Q: The target is PTS sugar transporter subunit IIB: MKIMAICGSGLGSSFMVEMNIKKVLKKLDIEAEVEHSDLSSAIPDTADLFVMAKDIADSARIPDDKLVVLSNIIDINELETKLRVYFQLK

The starting minibinder is: SLAALLRDYAYLFHAVAAFRDWLLGMKRNGKSADAVKKFTDDFKETIREAVEKWRKKHGVSKREAQRLLNELYRMIDAISAEIRREVRELESQ

Predicted structure:
Amino acid sequence: MKIMAICGSGLGSSFMVEMNIKKVLKKLDIEAEVEHSDLSSAIPDTADLFVMAKDIADSARIPDDKLVVLSNIIDINELETKLRVYFQLK
Amino acid sequence: SLAALLRDYAYLFHAVAAFRDWLLGMKRNGKSADAVKKFTDDFKETIREAVEKWRKKHGVSKREAQRLLNELYRMIDAISAEIRREVRELESQ
């Protein structure tokens, strides 16, 4: 399974989102390939799941079932909660 | 190619610039100096892995990759220390 962290035109923020995704996946004992990219590379076929901020999600053409939207990308608890929902964990 | 090497090289410095913005966001969100330090340590390990991938992808020597990593670490440590001081000052107000 491949998860993609997406940020707007600034490439570096997706790097930190990717880092937080990896930390959460390790905590949840889930194996997945995690990468980061910019919004222009966010094409539905390039990953199974896309994680991005709310302010750029409106511009993304990603189906809702492949999308996790974060209101605060720094909040790792929000990220964990939403990944638990995606992976159907308690 | 040399162009790809330089592009990937520049990306690492962009990542450090974004790291600064991220830490400023942590400060605005009331994160502790300890949380900033822990995030910094995690980011440094991620940067080490990225430099190693860059080295292998472009056939860069271990010596040159270590020089790049040392430079990136100096920048990361300076940024983190500055922001941790600012966070501690806010906590004292």

A: Every structure here, and every gain, loss or lack of change, is computed rather than measured.

Q: The first candidate is F43M, in binder helix 2, where Phe43 rests against the target's Phe15 and Met16. How does it fare?

A: It ranks about the same, so the starting design remains the reference, the best so far. Met43 keeps both contacts and adds target Met19, while binder Phe19 meets target Met16. A flexible hydrophobic chain can apparently stand in for the ring.

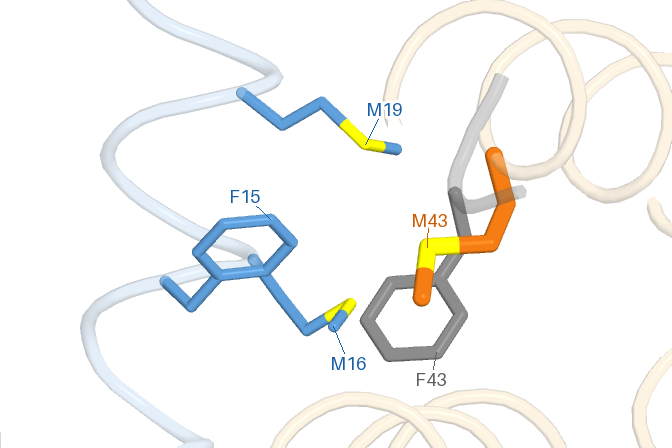
F43M beside target Phe15, Met16 and Met19, with the old side chain gray, the new one orange and target residues blue. Dashes in these pictures mark polar contacts in a single prediction; only those that persist from model to model count as bonds in the text.

Q: What about A18S with F39I? Ala18 in binder helix 1 lies against target Gly12, and Phe39 in binder helix 2 against target Met16 and Met19.

A: The pair ranks worse, and the binder cannot be placed reliably. A hydroxyl may fit poorly in a tight spot, or isoleucine may cover the methionines less well, but the effects cannot be separated.

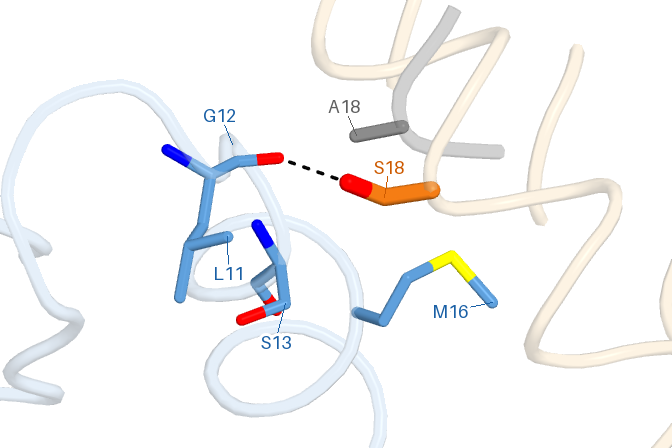
A18S with target Leu11, Gly12, Ser13 and Met16.

Q: K38E reverses a charge in binder helix 2, where Lys38 has no lasting contact with the target. What happens?

A: The substitution is predicted to strengthen binding, and this candidate becomes the reference. Glu38 forms a salt bridge with target Lys23, so charge attraction is the likely reason.

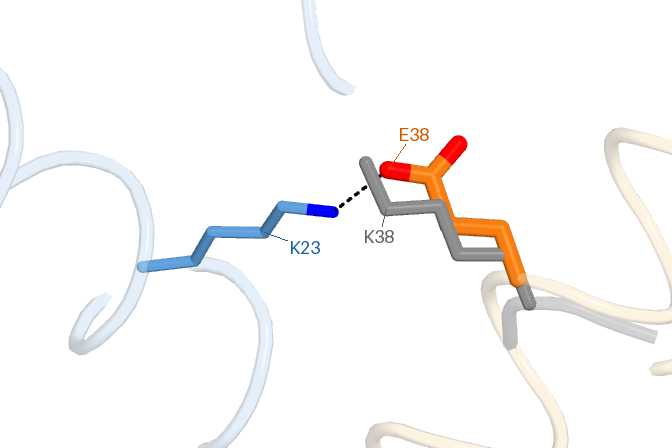
K38E with target Lys23.

Q: Binder Lys31 sits in a loop without a regular partner on the target. What does K31Y do?

A: It ranks better and is carried forward with Glu38. Tyr31 hydrogen-bonds to the backbone of target Ile74. The rigid ring probably holds its hydroxyl in place, tying the binder's loop to the target's.

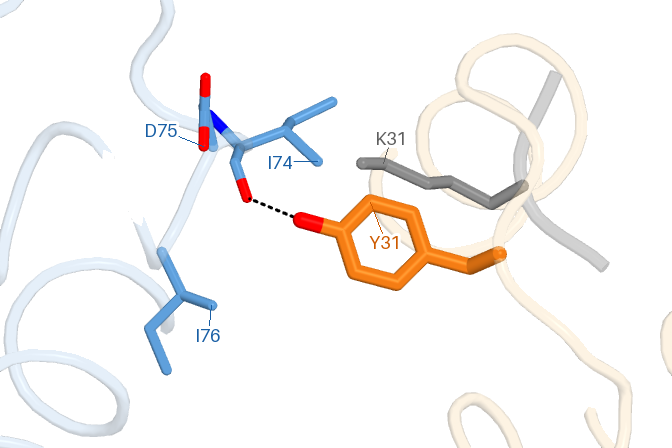
K31Y near target Ile74, Asp75 and Ile76.

Q: And T46I? In the reference, Thr46 of binder helix 2 touches target Phe15 and Met19.

A: That is predicted to destabilize the complex, so threonine stays. Ile46 keeps the contact with Met19 but loses Phe15. Although more hydrophobic, the larger side chain may be the wrong shape to meet both.

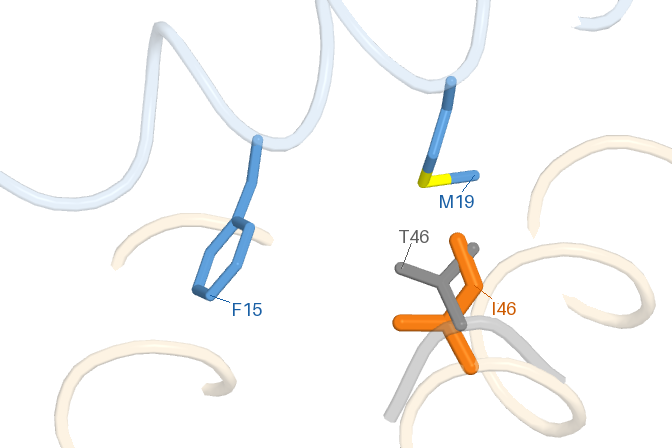
T46I beside target Phe15 and Met19.

Q: Y31E replaces the binder's loop tyrosine, which bonds to the backbone of target Ile74. How does it compare?

A: It ranks worse, and Tyr31 is retained. Glu31 finds no stable contact, and binder Asn29 loses its hydrogen bond to target Asn72. A charged glutamate cannot donate a hydrogen bond as tyrosine can, and nearby target Asp75 may repel it.

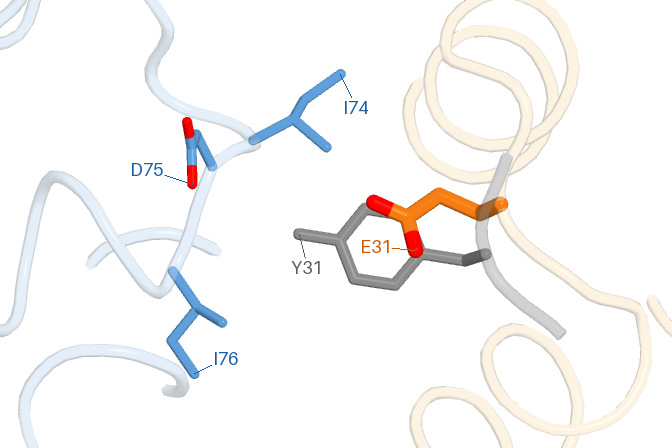
Y31E near target Ile74, Asp75 and Ile76.

Q: A18L and M26Y come together in binder helix 1. Ala18 sits against target Gly12, while Met26 only grazes target Ile74. What is the result?

A: Together they are predicted to weaken binding, and neither is kept. Leu18 still meets Gly12 and Tyr26 settles against Ile74, but the bond from binder Asn29 to target Asn72 disappears. Extra bulk at either position could be nudging the helix away.

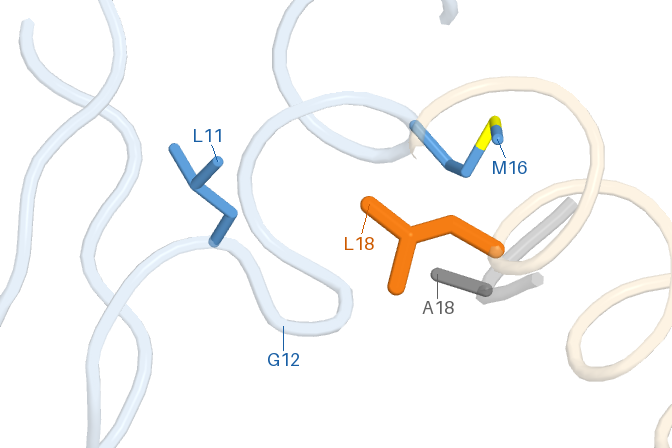
A18L with target Leu11, Gly12 and Met16.

Q: How about A15M with I47L? Ala15 in binder helix 1 touches target Phe15, while Ile47 in binder helix 2 has no consistent contact in this reference.

A: The ranking hardly moves, so the reference stands. Met15 touches the same phenylalanine, and Leu47 makes no lasting contact. Neither gains a partner, which may be why little changes.

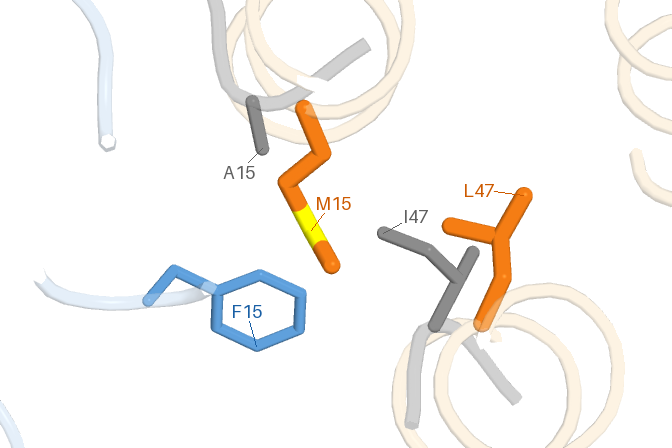
A15M and I47L with target Phe15.

Q: Trp22 in binder helix 1 lies against target Met16, Val17, Ile73 and Ile74. What follows from W22L?

A: The candidate ranks far worse and is dropped. No reliable arrangement of the complex emerges. Leucine is hydrophobic but probably too small to span the target's helix and loop as tryptophan's double ring does.

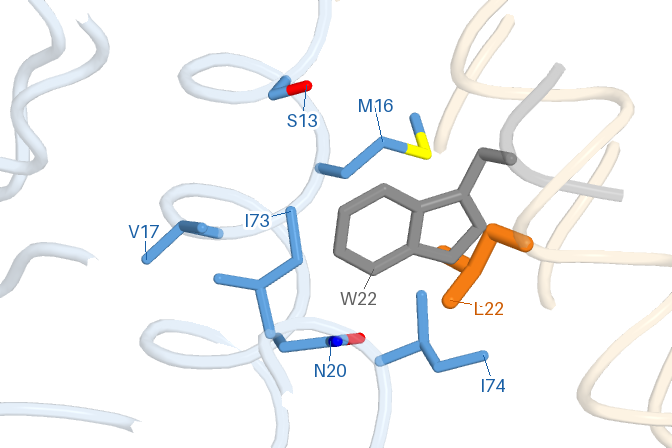
W22L among target Met16, Val17, Ile73 and Ile74.

Q: G25L adds a side chain to binder helix 1, where Gly25 just brushes target Ile74. Does it matter?

A: Predicted binding is essentially unchanged, and glycine stays. Binder Leu25, Asn29 and Tyr31 all come to rest against Ile74, and binder Asp42 reaches target Met19. These added contacts do not explain the flat result.

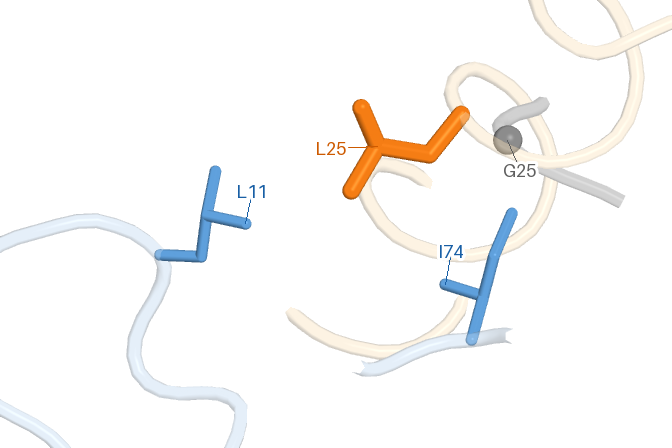
G25L with target Leu11 and Ile74.

Q: What about Y73W, in binder helix 3? Tyr73 has no sustained contact with the target.

A: It ranks level with the reference and is not adopted. Trp73 also lies away from the target, so the larger ring presumably has nothing to offer the interface.

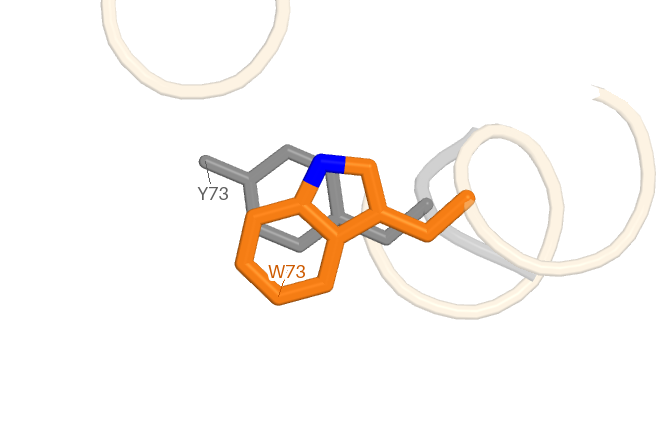
Y73W, with no target residue close enough to be drawn.

Q: W22R puts arginine where the binder's tryptophan meets target Met16, Val17, Ile73 and Ile74. How does that rank?

A: Far worse, so Trp22 remains. The binder's position on the target becomes uncertain. Arginine lacks the broad hydrophobic face, and burying its charge among these nonpolar side chains is likely to be costly.

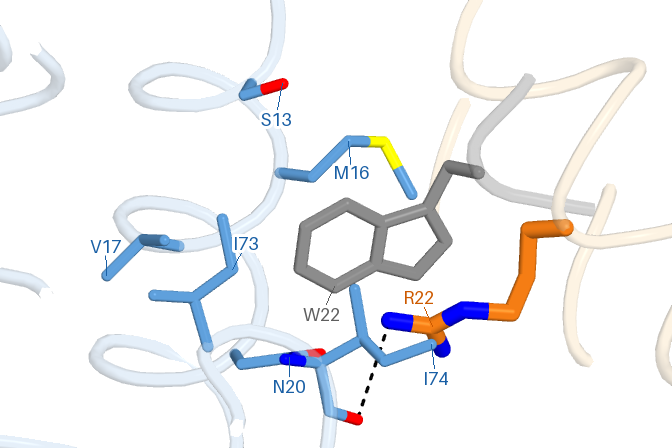
W22R among target Met16, Val17, Ile73 and Ile74.

Q: E86K reverses a charge in binder helix 3, where Glu86 has no steady partner on the target. What is the effect?

A: The predicted stability of the complex is about the same, and the reference is kept. Lys86 finds no partner either, probably being too distant for its charge to matter.

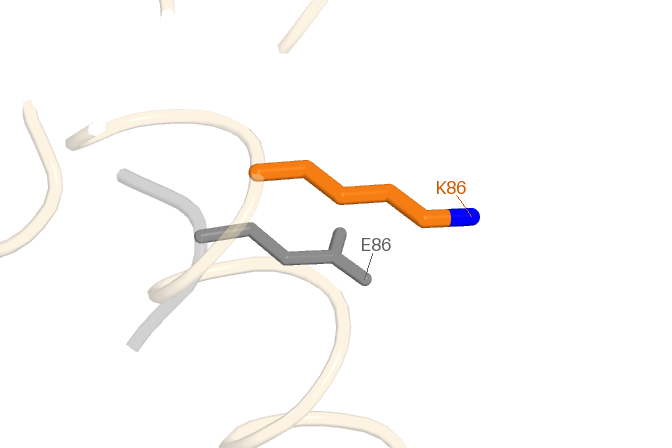
E86K, with no target residue near enough to show.

Q: Asn29 in binder helix 1 hydrogen-bonds to target Asn72. What does lengthening it with N29Q do?

A: It is predicted to stabilize the complex and joins Tyr31 and Glu38 in the reference. Gln29 keeps the bond and also leans on target Ile74, while binder Tyr31 trades its backbone hydrogen bond for packing against that isoleucine. The extra methylene plausibly adds nonpolar contact while preserving the amide's role.

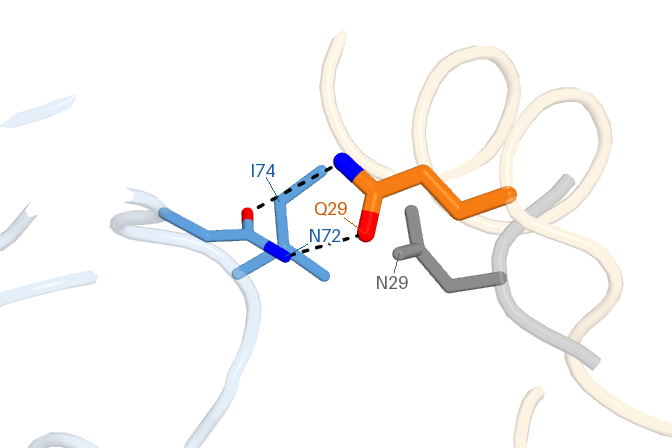
N29Q beside target Asn72 and Ile74.

Q: Binder Trp22 now touches target Ser13 as well as Met16, Val17, Ile73 and Ile74. How does W22R fare in this setting?

A: It is again predicted to weaken binding greatly and is discarded. The complex has no dependable geometry, suggesting that Gln29 cannot make up for a charge replacing the large ring.

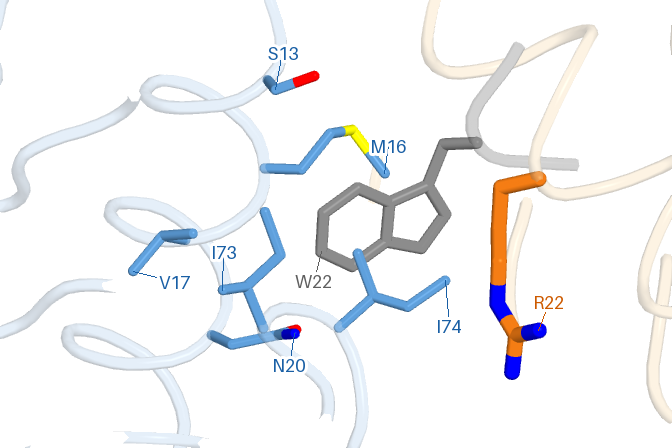
W22R with target Ser13, Met16, Val17, Ile73 and Ile74.

Q: And W22Y, which offers a different aromatic ring in place of the tryptophan touching those same residues?

A: This ranks far worse too and is set aside. Tyr22 keeps target Met16 and Ile74 and hydrogen-bonds to target Asn20, but loses Ser13, Val17 and Ile73. Binder Tyr31 regains its backbone bond, while binder Ala15 loses target Phe15. The polar bonds apparently cannot replace tryptophan's wider coverage.

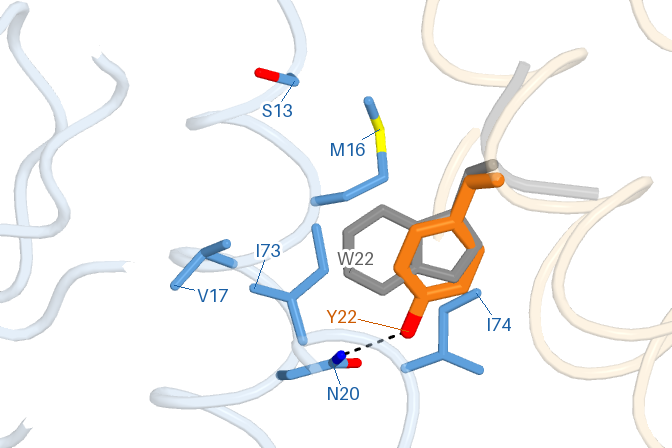
W22Y with target Ser13, Met16, Val17, Asn20, Ile73 and Ile74.

Q: A15I comes with E38K, which restores the original lysine. Binder Ala15 touches target Phe15, and binder Glu38 pairs with target Lys23. What happens?

A: The candidate ranks better, and both substitutions enter the reference. Ile15 sits against Phe15, while Lys38 gives up the salt bridge. Since glutamate was favored earlier, a snug fit of branched isoleucine against the ring is a plausible cause, one that methionine may not have achieved. No candidate isolates A15I, however.

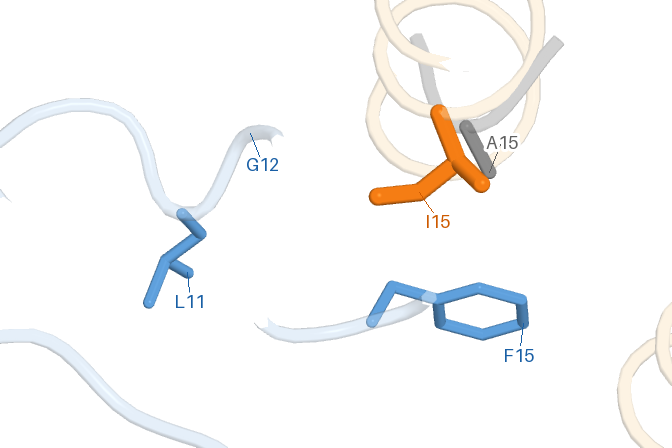
A15I with target Leu11, Gly12 and Phe15.

Q: Asp42 in binder helix 2 touches target Met19 and Lys23, forming a salt bridge with the lysine. What does D42L do?

A: It is predicted to destabilize the complex severely, so aspartate stays. Leu42 touches both residues, and binder Tyr31 recovers its bond to the backbone of target Ile74, but the salt bridge is gone. With Glu38 also absent, Lys23 is probably left without an acidic partner.

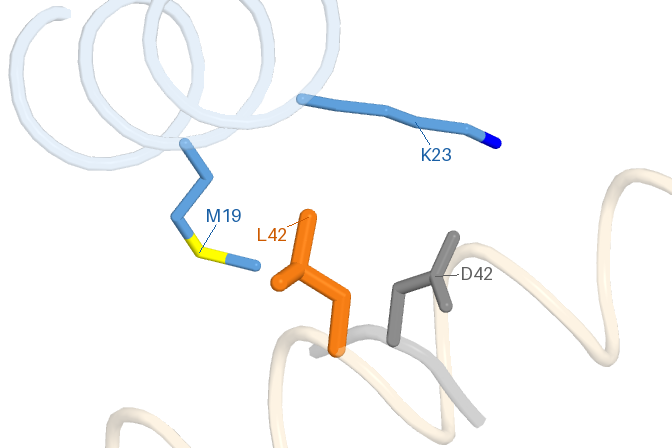
D42L beside target Met19 and Lys23.

Q: Tyr11 in binder helix 1 contacts target Leu11 and hydrogen-bonds to His36 on a target strand. How does Y11R compare?

A: It ranks about even, leaving the reference unchanged. Arg11 loses Leu11 but both bonds to His36 and lies against it, which may be a roughly equal trade.

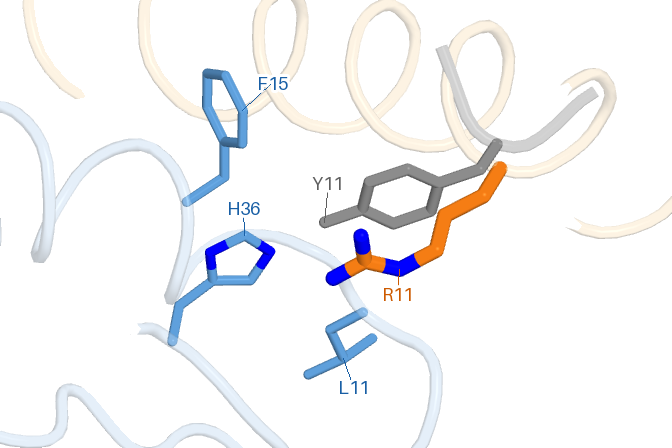
Y11R with target Leu11, Phe15 and His36.

Q: Which design is best overall?

A: The one carrying A15I, N29Q and K31Y, with position 38 back to lysine. It ranks far better than the start, and its interface is predicted with confidence, although binder Lys53 sits near the like charge of target Lys22.

Its sequence is: SLAALLRDYAYLFHIVAAFRDWLLGMKRQGYSADAVKKFTDDFKETIREAVEKWRKKHGVSKREAQRLLNELYRMIDAISAEIRREVRELESQ

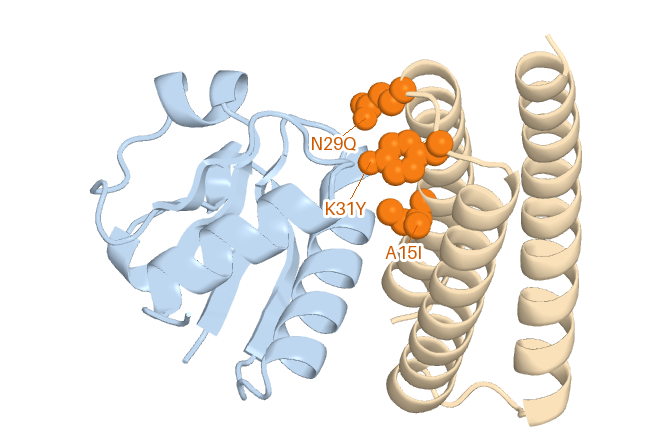
The whole final complex, with the target pale blue, the binder pale orange and side chains that differ from the start as orange spheres.

Q: What does this target want from a binder?

A: Above all, the predictions favor tryptophan at binder position 22, spanning target Met16, Val17, Ile73 and Ile74, and aspartate at 42, paired with target Lys23. Glutamate at 38 can also serve that lysine, though the best design does without it. Along the target's loop, they favor binder Gln29, bonding to target Asn72, and binder Tyr31 against target Ile74.

The target's Phe15, Met16 and Met19 are covered by the binder's largely nonpolar Ile15, Phe39, Phe43, Thr46 and Ile47, with methionine tolerated at 43. Binder position 11 accepts tyrosine or arginine as a hydrogen-bond partner for target His36. Alanine looks safest at 18, facing target Gly12, though its replacements appear only in pairs.

The predictions disfavor smaller or charged side chains at 22, leucine at 42, glutamate at 31 and isoleucine at 46. Extra bulk at 25 and the substitutions in helix 3 bring no clear benefit.